User: The target is a DUF2188 domain-containing protein from Alphaproteobacteria.

Target sequence: MTARYMVGIKTNGKTSSVTVDAEDALIAALKAKQMNPAAAITYVRKHNVRGDRRHPHLEVSRDEPASTRRR

Starting antibody Fv, numbered sequentially along its heavy (HC) and light (LC) chains: VH: QVQLVQSGAEVKKPGASVKVSCKAFGYTSTFAFIHWVRQAPGQGLEWVGWIFIEDGVTKYAQKFQGRVTMTRDTSISTAYMELSRLRSDDTAVYYCARLEISKYTIAMDVWGQGTMVTVSS VL: DIQMTQSPSSVSASVGDRVTIACRASQDISNFLNWYQQRPGKAPQLLIYAASNLQSGVPSRFSGSGSGTDFTLTINSLQPEDFATYYCQQIYSRPITFGGGTKLEIK

Reply: All structures and binding effects here are computed, not measured in a laboratory.

User: The first round is HC I101E/Y104T. The isoleucine rests against target A29, I41 and V44, the tyrosine against target A39 and A40. How does predicted affinity change?

Reply: Predicted affinity falls. The binder shifts, HC E101 finds no stable partner and HC T104 only grazes target K33. A charge probably suits the isoleucine's hydrophobic patch poorly, though either substitution could contribute.

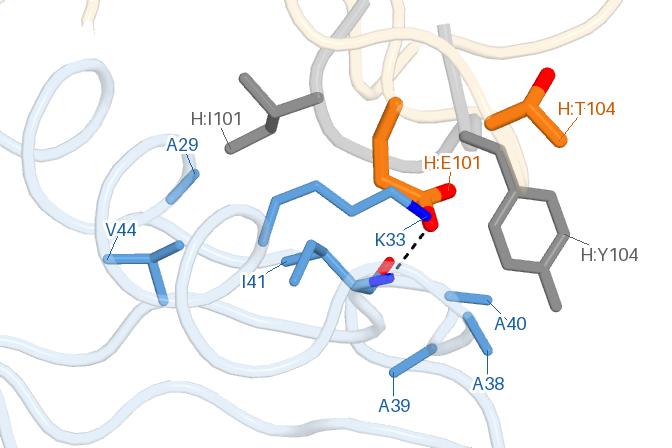
HC I101E/Y104T near target A29, K33, A40 and I41, with old side chains gray, new ones orange and target residues blue. These views use one predicted model apiece and draw its polar contacts as dashes; the discussion ignores those that don't recur across predictions.

User: True or false: HC D55S/I101Y weakens binding. The aspartate has no lasting target contact, and the isoleucine covers that hydrophobic patch.

Reply: True, predicted binding is much weaker. No reliable pose emerges. Tyrosine may be too bulky for the patch, but its effect is not isolated.

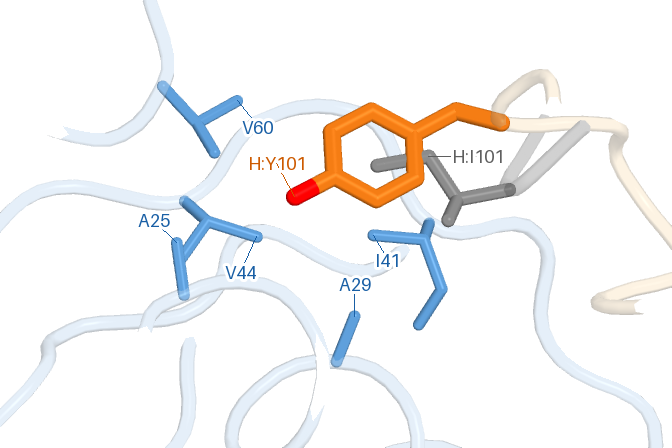
HC I101Y with target A29, I41 and V44.

User: HC F31 lies against target T42, Y43 and P65, and LC R94 forms a salt bridge with target D24. Before I order HC F31N/LC R94H, does it hurt binding?

Reply: Yes, predicted binding suffers. HC N31 still touches target Y43 and hydrogen-bonds to the target's V44 backbone. LC H94 hydrogen-bonds to target E23 and meets target L26 and I27, while LC S30 loses its bond to target Q34. Giving up the arginine's salt bridge may be costly, even though HC K59 now pairs with target E23 and D24.

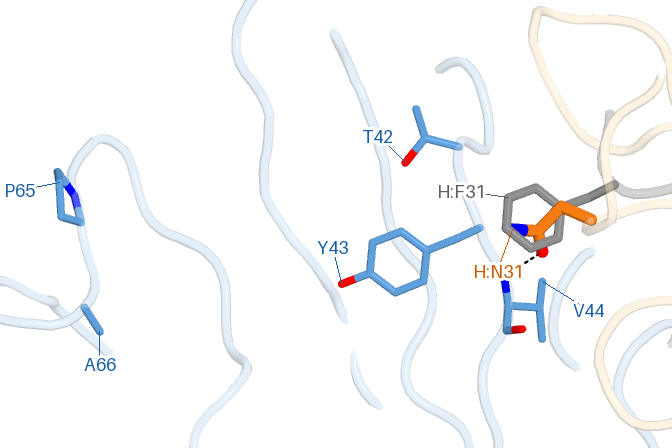
HC F31N with target T42, Y43, V44 and P65.

User: HC I53 makes no consistent contact with the target. Would HC I53V help or hurt?

Reply: Neither, really, in the predictions. The pose moves, but valine also stays clear of the target, which probably explains the tolerance.

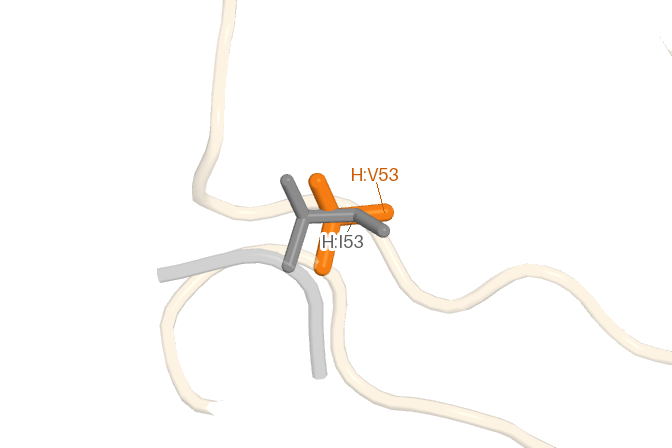
HC I53V, with no target residue near enough to draw.

User: HC F33 contacts target A25 and L26, and HC S102 brushes target I41. Is HC F33Y/S102M worse than the template, our best design so far?

Reply: Yes, it is predicted to be worse. In a shifted pose, HC Y33 touches target L26 and hydrogen-bonds to its backbone, and HC M102 reaches target T42. These gains may not repay the packing lost between HC 33 and target A25, and between HC F31 and target Y43.

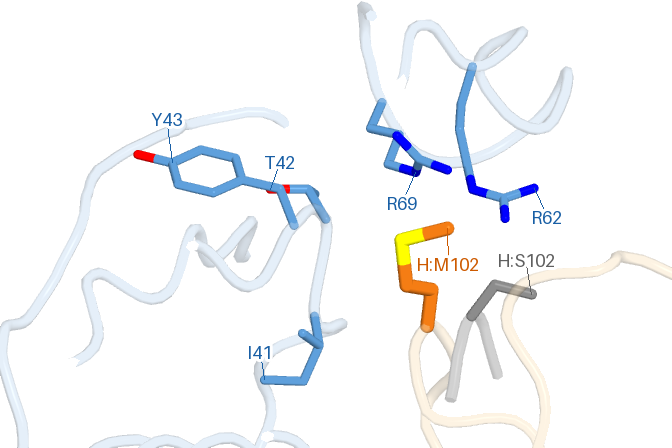
HC S102M near target I41, T42 and Y43, with the old binder overlaid on the new pose.

User: HC L99 leans on target L26, while LC S93 skims target E23 and I27. Describe the change in predicted affinity from HC L99R/LC S93N.

Reply: Predicted affinity falls sharply, and the binder cannot be placed with confidence. A long, charged arginine beside hydrophobic target L26 is the likelier cause, though the pair leaves that unproven.

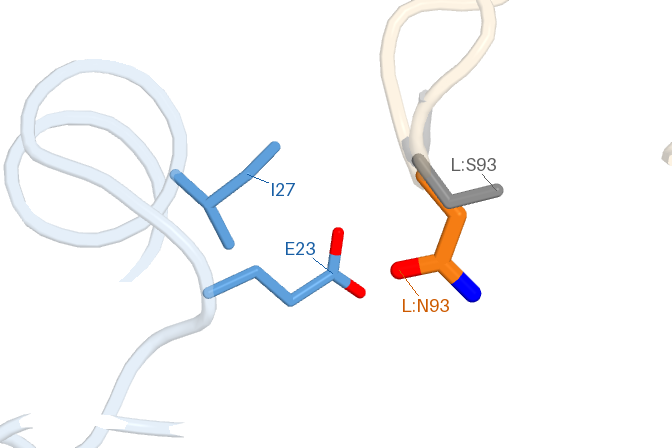
LC S93N near target E23 and I27, with the variant overlaid on the earlier pose.

User: True or false: HC Y104D, replacing the ring beside target A39 and A40, makes a weaker binder.

Reply: False, it is predicted to bind more strongly and becomes the template. The pose adjusts, and HC D104 forms a salt bridge with target K33. Pairing with that lysine appears to be worth more than the ring's packing.

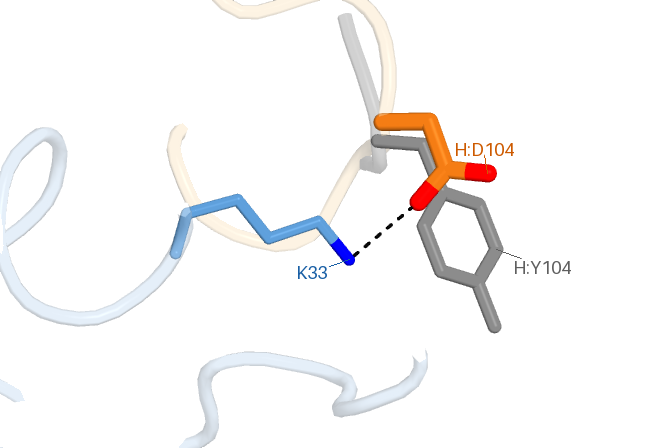
HC Y104D and target K33, with the old binder overlaid on the new pose.

User: In this template, HC F31 touches target Y43 and HC L99 touches target L26. Before HC F31N/L99T goes on the order sheet, does it hurt?

Reply: No, it is predicted to help, and both substitutions carry forward. HC N31 hydrogen-bonds to the target's T42 backbone, while HC T99 scarcely reaches target L26. As the binder resettles, HC F52 leaves target A25, and LC S93 and LC R94 gain hydrogen bonds to target E23. These polar contacts may explain the gain. HC F31N also appears in an earlier losing pair, so its value may depend on context.

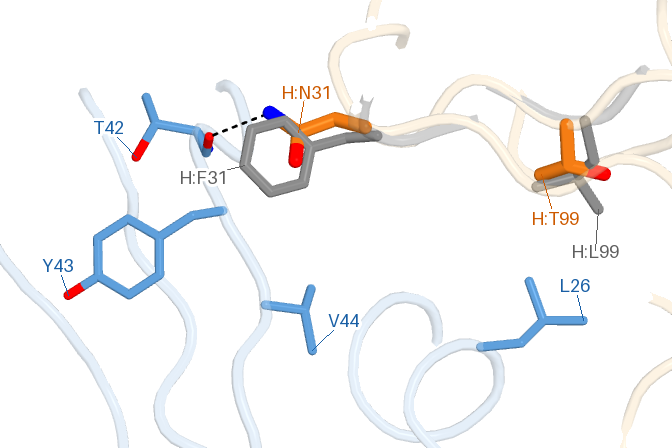
HC F31N/L99T with target L26, T42 and Y43.

User: Would HC F33Q, replacing the ring against target A25 and L26, help or hurt?

Reply: It is predicted to hurt badly, leaving no dependable pose. Flexible, polar glutamine probably cannot replace a flat hydrophobic face on these nonpolar residues.

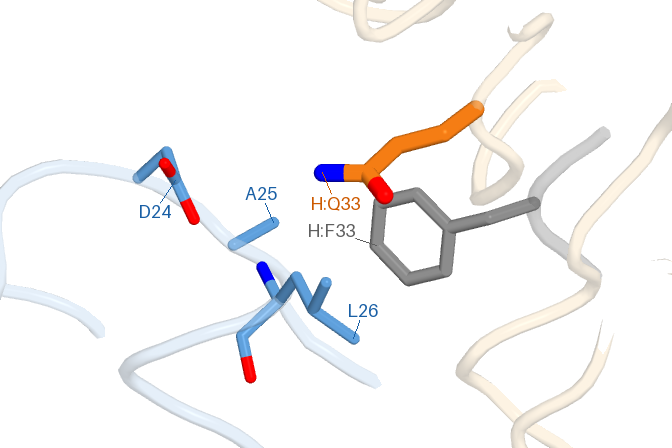
HC F33Q with target D24, A25 and L26.

User: HC F33Y/H35F changes that same ring and a histidine lightly touching target L26. Is it worse than the template?

Reply: Yes, predicted binding is far worse, and the pose is uncertain. Extra bulk may crowd target L26. Both pairs containing HC F33Y lose, which casts suspicion on the hydroxyl without isolating it.

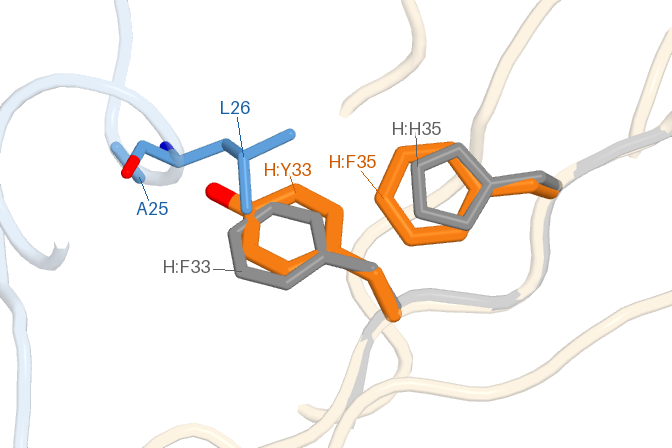
HC F33Y/H35F near target A25 and L26, with the variant overlaid on the earlier pose.

User: HC F52 grazes target V44, and HC I101 sits on target A29, I41 and V44. What does HC F52Y/I101F do to predicted affinity?

Reply: Predicted affinity drops steeply. HC Y52 meets target A25, and HC F101 keeps the isoleucine's partners while adding target Y43. LC S93 loses its bond to target E23, but the contacts hardly explain so large a drop. A ring at HC 101 may simply fit less well.

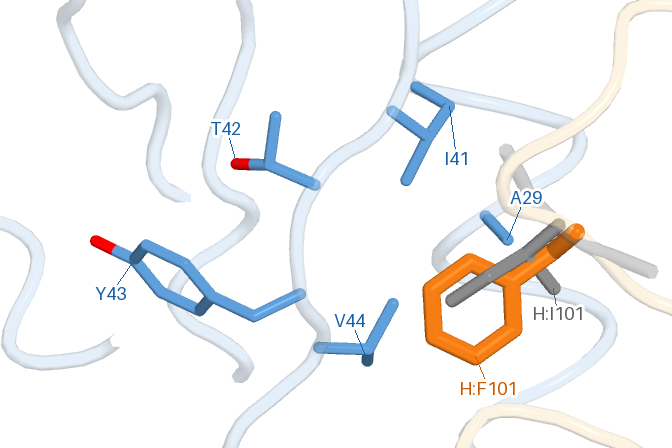
HC I101F with target A29, I41, Y43 and V44.

User: HC F52 still just reaches target V44, and LC I91 presses on target L26 and L30. True or false: HC F52L/LC I91V weakens binding.

Reply: False, modelled binding strengthens, making this the template. HC L52 has no persistent target contact, LC V91 keeps only target L30, and HC I101 releases target V44, while HC K59 settles against target D24. Smaller side chains may ease the fit, although this round cannot apportion credit.

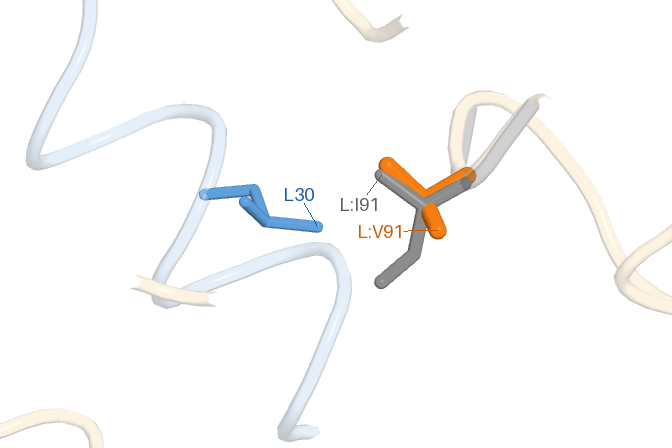
LC I91V and target L30, with the old binder overlaid on the new pose.

User: HC W50 covers target D24 and L26, whereas HC G56 has no regular partner. If I order HC W50V/G56W, does binding suffer?

Reply: Yes, predicted binding suffers greatly, with no trustworthy pose. Valine probably leaves much of the tryptophan's space empty, and the new bulk at HC 56 could also distort the loop.

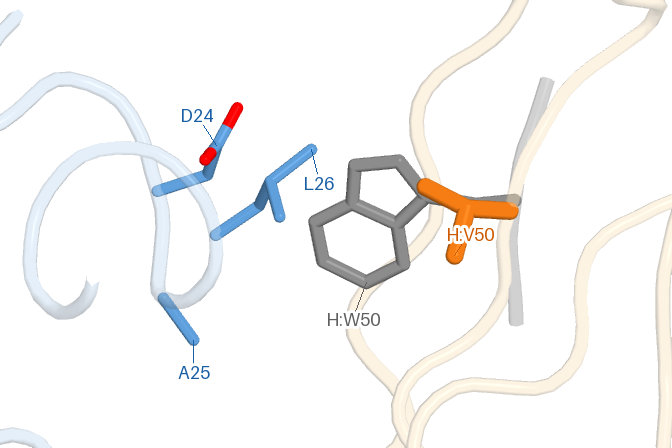
HC W50V with target D24, A25 and L26.

User: Would HC W50F/V57W help or hurt? It replaces the same tryptophan and a valine that brushes target D63.

Reply: It hurts predicted binding severely, and the pose is again unresolved. Even phenylalanine may be too small at HC 50, although the added tryptophan could also be responsible.

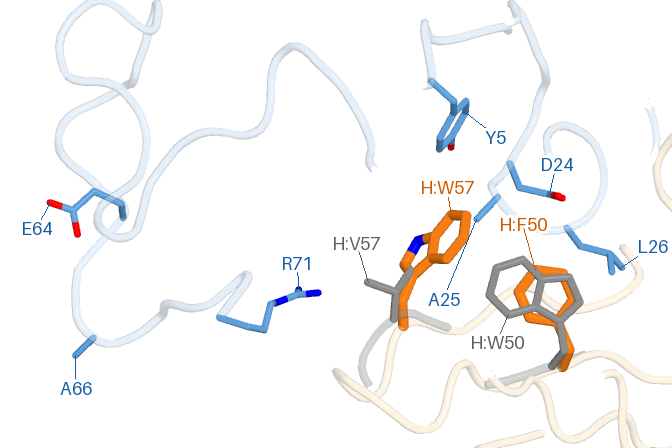
HC W50F/V57W with target D24, A25, L26 and E64.

User: HC N31 bonds to the target's T42 backbone, and HC F33 rests on target A25 and L26. Does HC N31S/F33L bind worse than the template?

Reply: Yes, it is predicted to be much worse, with no convincing pose. Hydrophobicity alone may be insufficient at HC 33, and the shorter serine might miss the backbone bond.

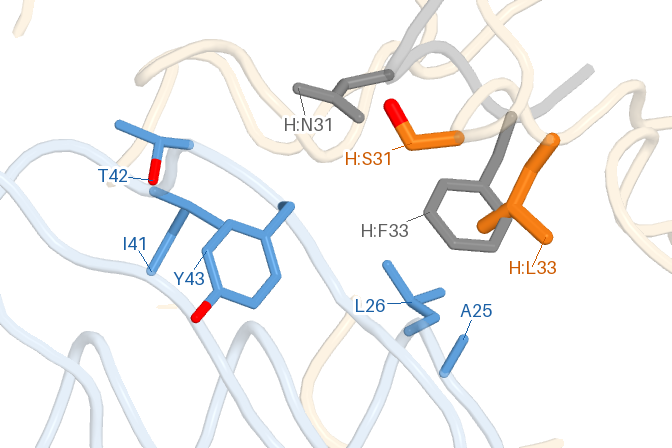
HC N31S/F33L with target A25, L26 and T42.

User: HC E100 has no settled target contact, while LC F32 spans target L30, K31 and Q34. Describe the effect of HC E100D/LC F32I.

Reply: Predicted affinity holds about steady, and the template stays. HC D100 remains unengaged, and LC I32 contacts only target L30. Renewed packing of HC I101 on target V44 and LC V91 on target L26 may offset the missing ring.

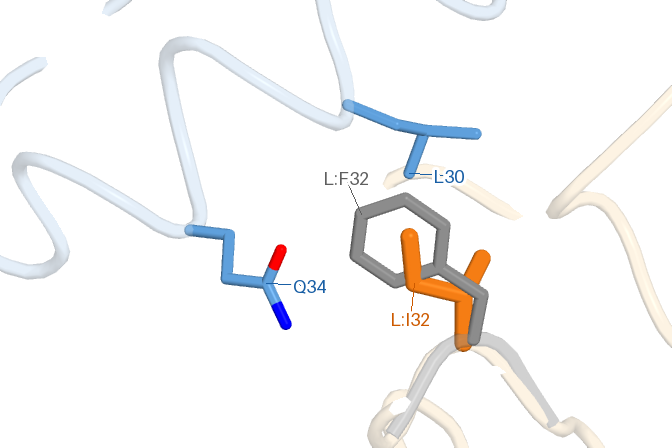
LC F32I near target L30 and Q34, with the old binder overlaid on the new pose.

User: LC V91 sits against target L30. True or false: LC V91I makes a weaker binder.

Reply: True, it is predicted to be far weaker. Isoleucine touches both target L26 and L30, so lost contacts do not explain it. Its extra carbon may crowd the helix, suggesting that valine contributes to the earlier HC F52L/LC I91V gain.

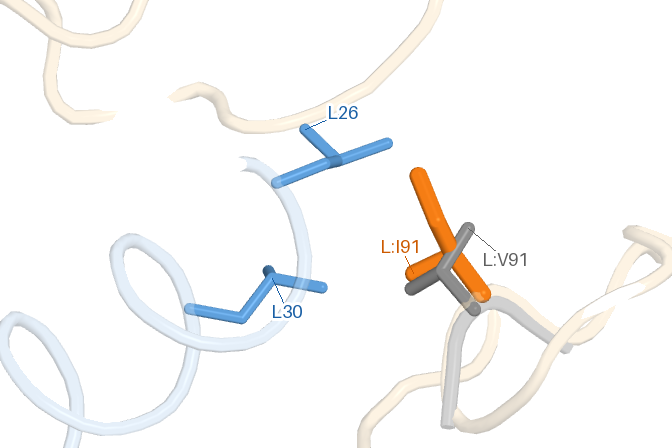
LC V91I with target L26 and L30.

User: Which design ranks best overall?

Reply: The one carrying HC F31N/F52L/L99T/Y104D and LC I91V, which is predicted to bind far better than the start and has a confidently modelled interface.

Its sequence: VH: QVQLVQSGAEVKKPGASVKVSCKAFGYTSTNAFIHWVRQAPGQGLEWVGWILIEDGVTKYAQKFQGRVTMTRDTSISTAYMELSRLRSDDTAVYYCARTEISKDTIAMDVWGQGTMVTVSS VL: DIQMTQSPSSVSASVGDRVTIACRASQDISNFLNWYQQRPGKAPQLLIYAASNLQSGVPSRFSGSGSGTDFTLTINSLQPEDFATYYCQQVYSRPITFGGGTKLEIK

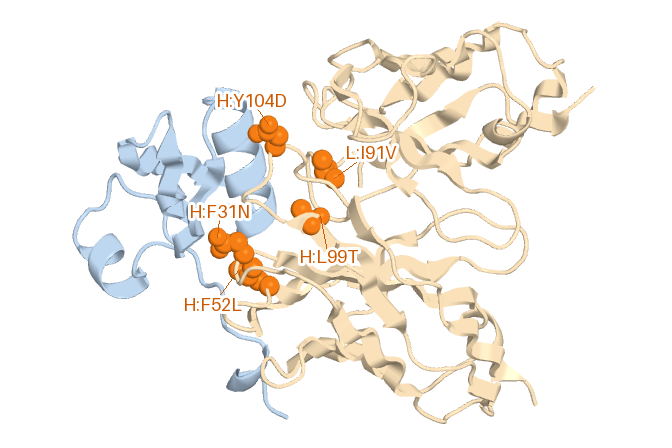
The final complex, with the target pale blue, the binder pale orange and side chains that differ from the start as orange spheres.

User: What does this target want from a binder?

Reply: The predictions favor a closely fitted hydrophobic center. Aromatic HC F33 and HC W50 surround target L26, branched HC I101 meets target A29 and I41, and HC I106, LC F32 and a compact LC V91 cover target L30. Isoleucine also seems tolerable at LC 32.

Around that center, they favor matched polar groups: acidic HC D104 for target K33, basic LC R94 for target D24, and hydrogen bonds from HC N31 to the target's T42 backbone, LC S93 to target E23, and LC S30 and LC N31 to target Q34.

They argue most directly against glutamine at HC 33 and isoleucine at LC 91. Paired substitutions also caution against shrinking HC W50, placing charge at HC 99 or HC 101, and putting a ring at HC 101. Fit appears to matter more than added contacts.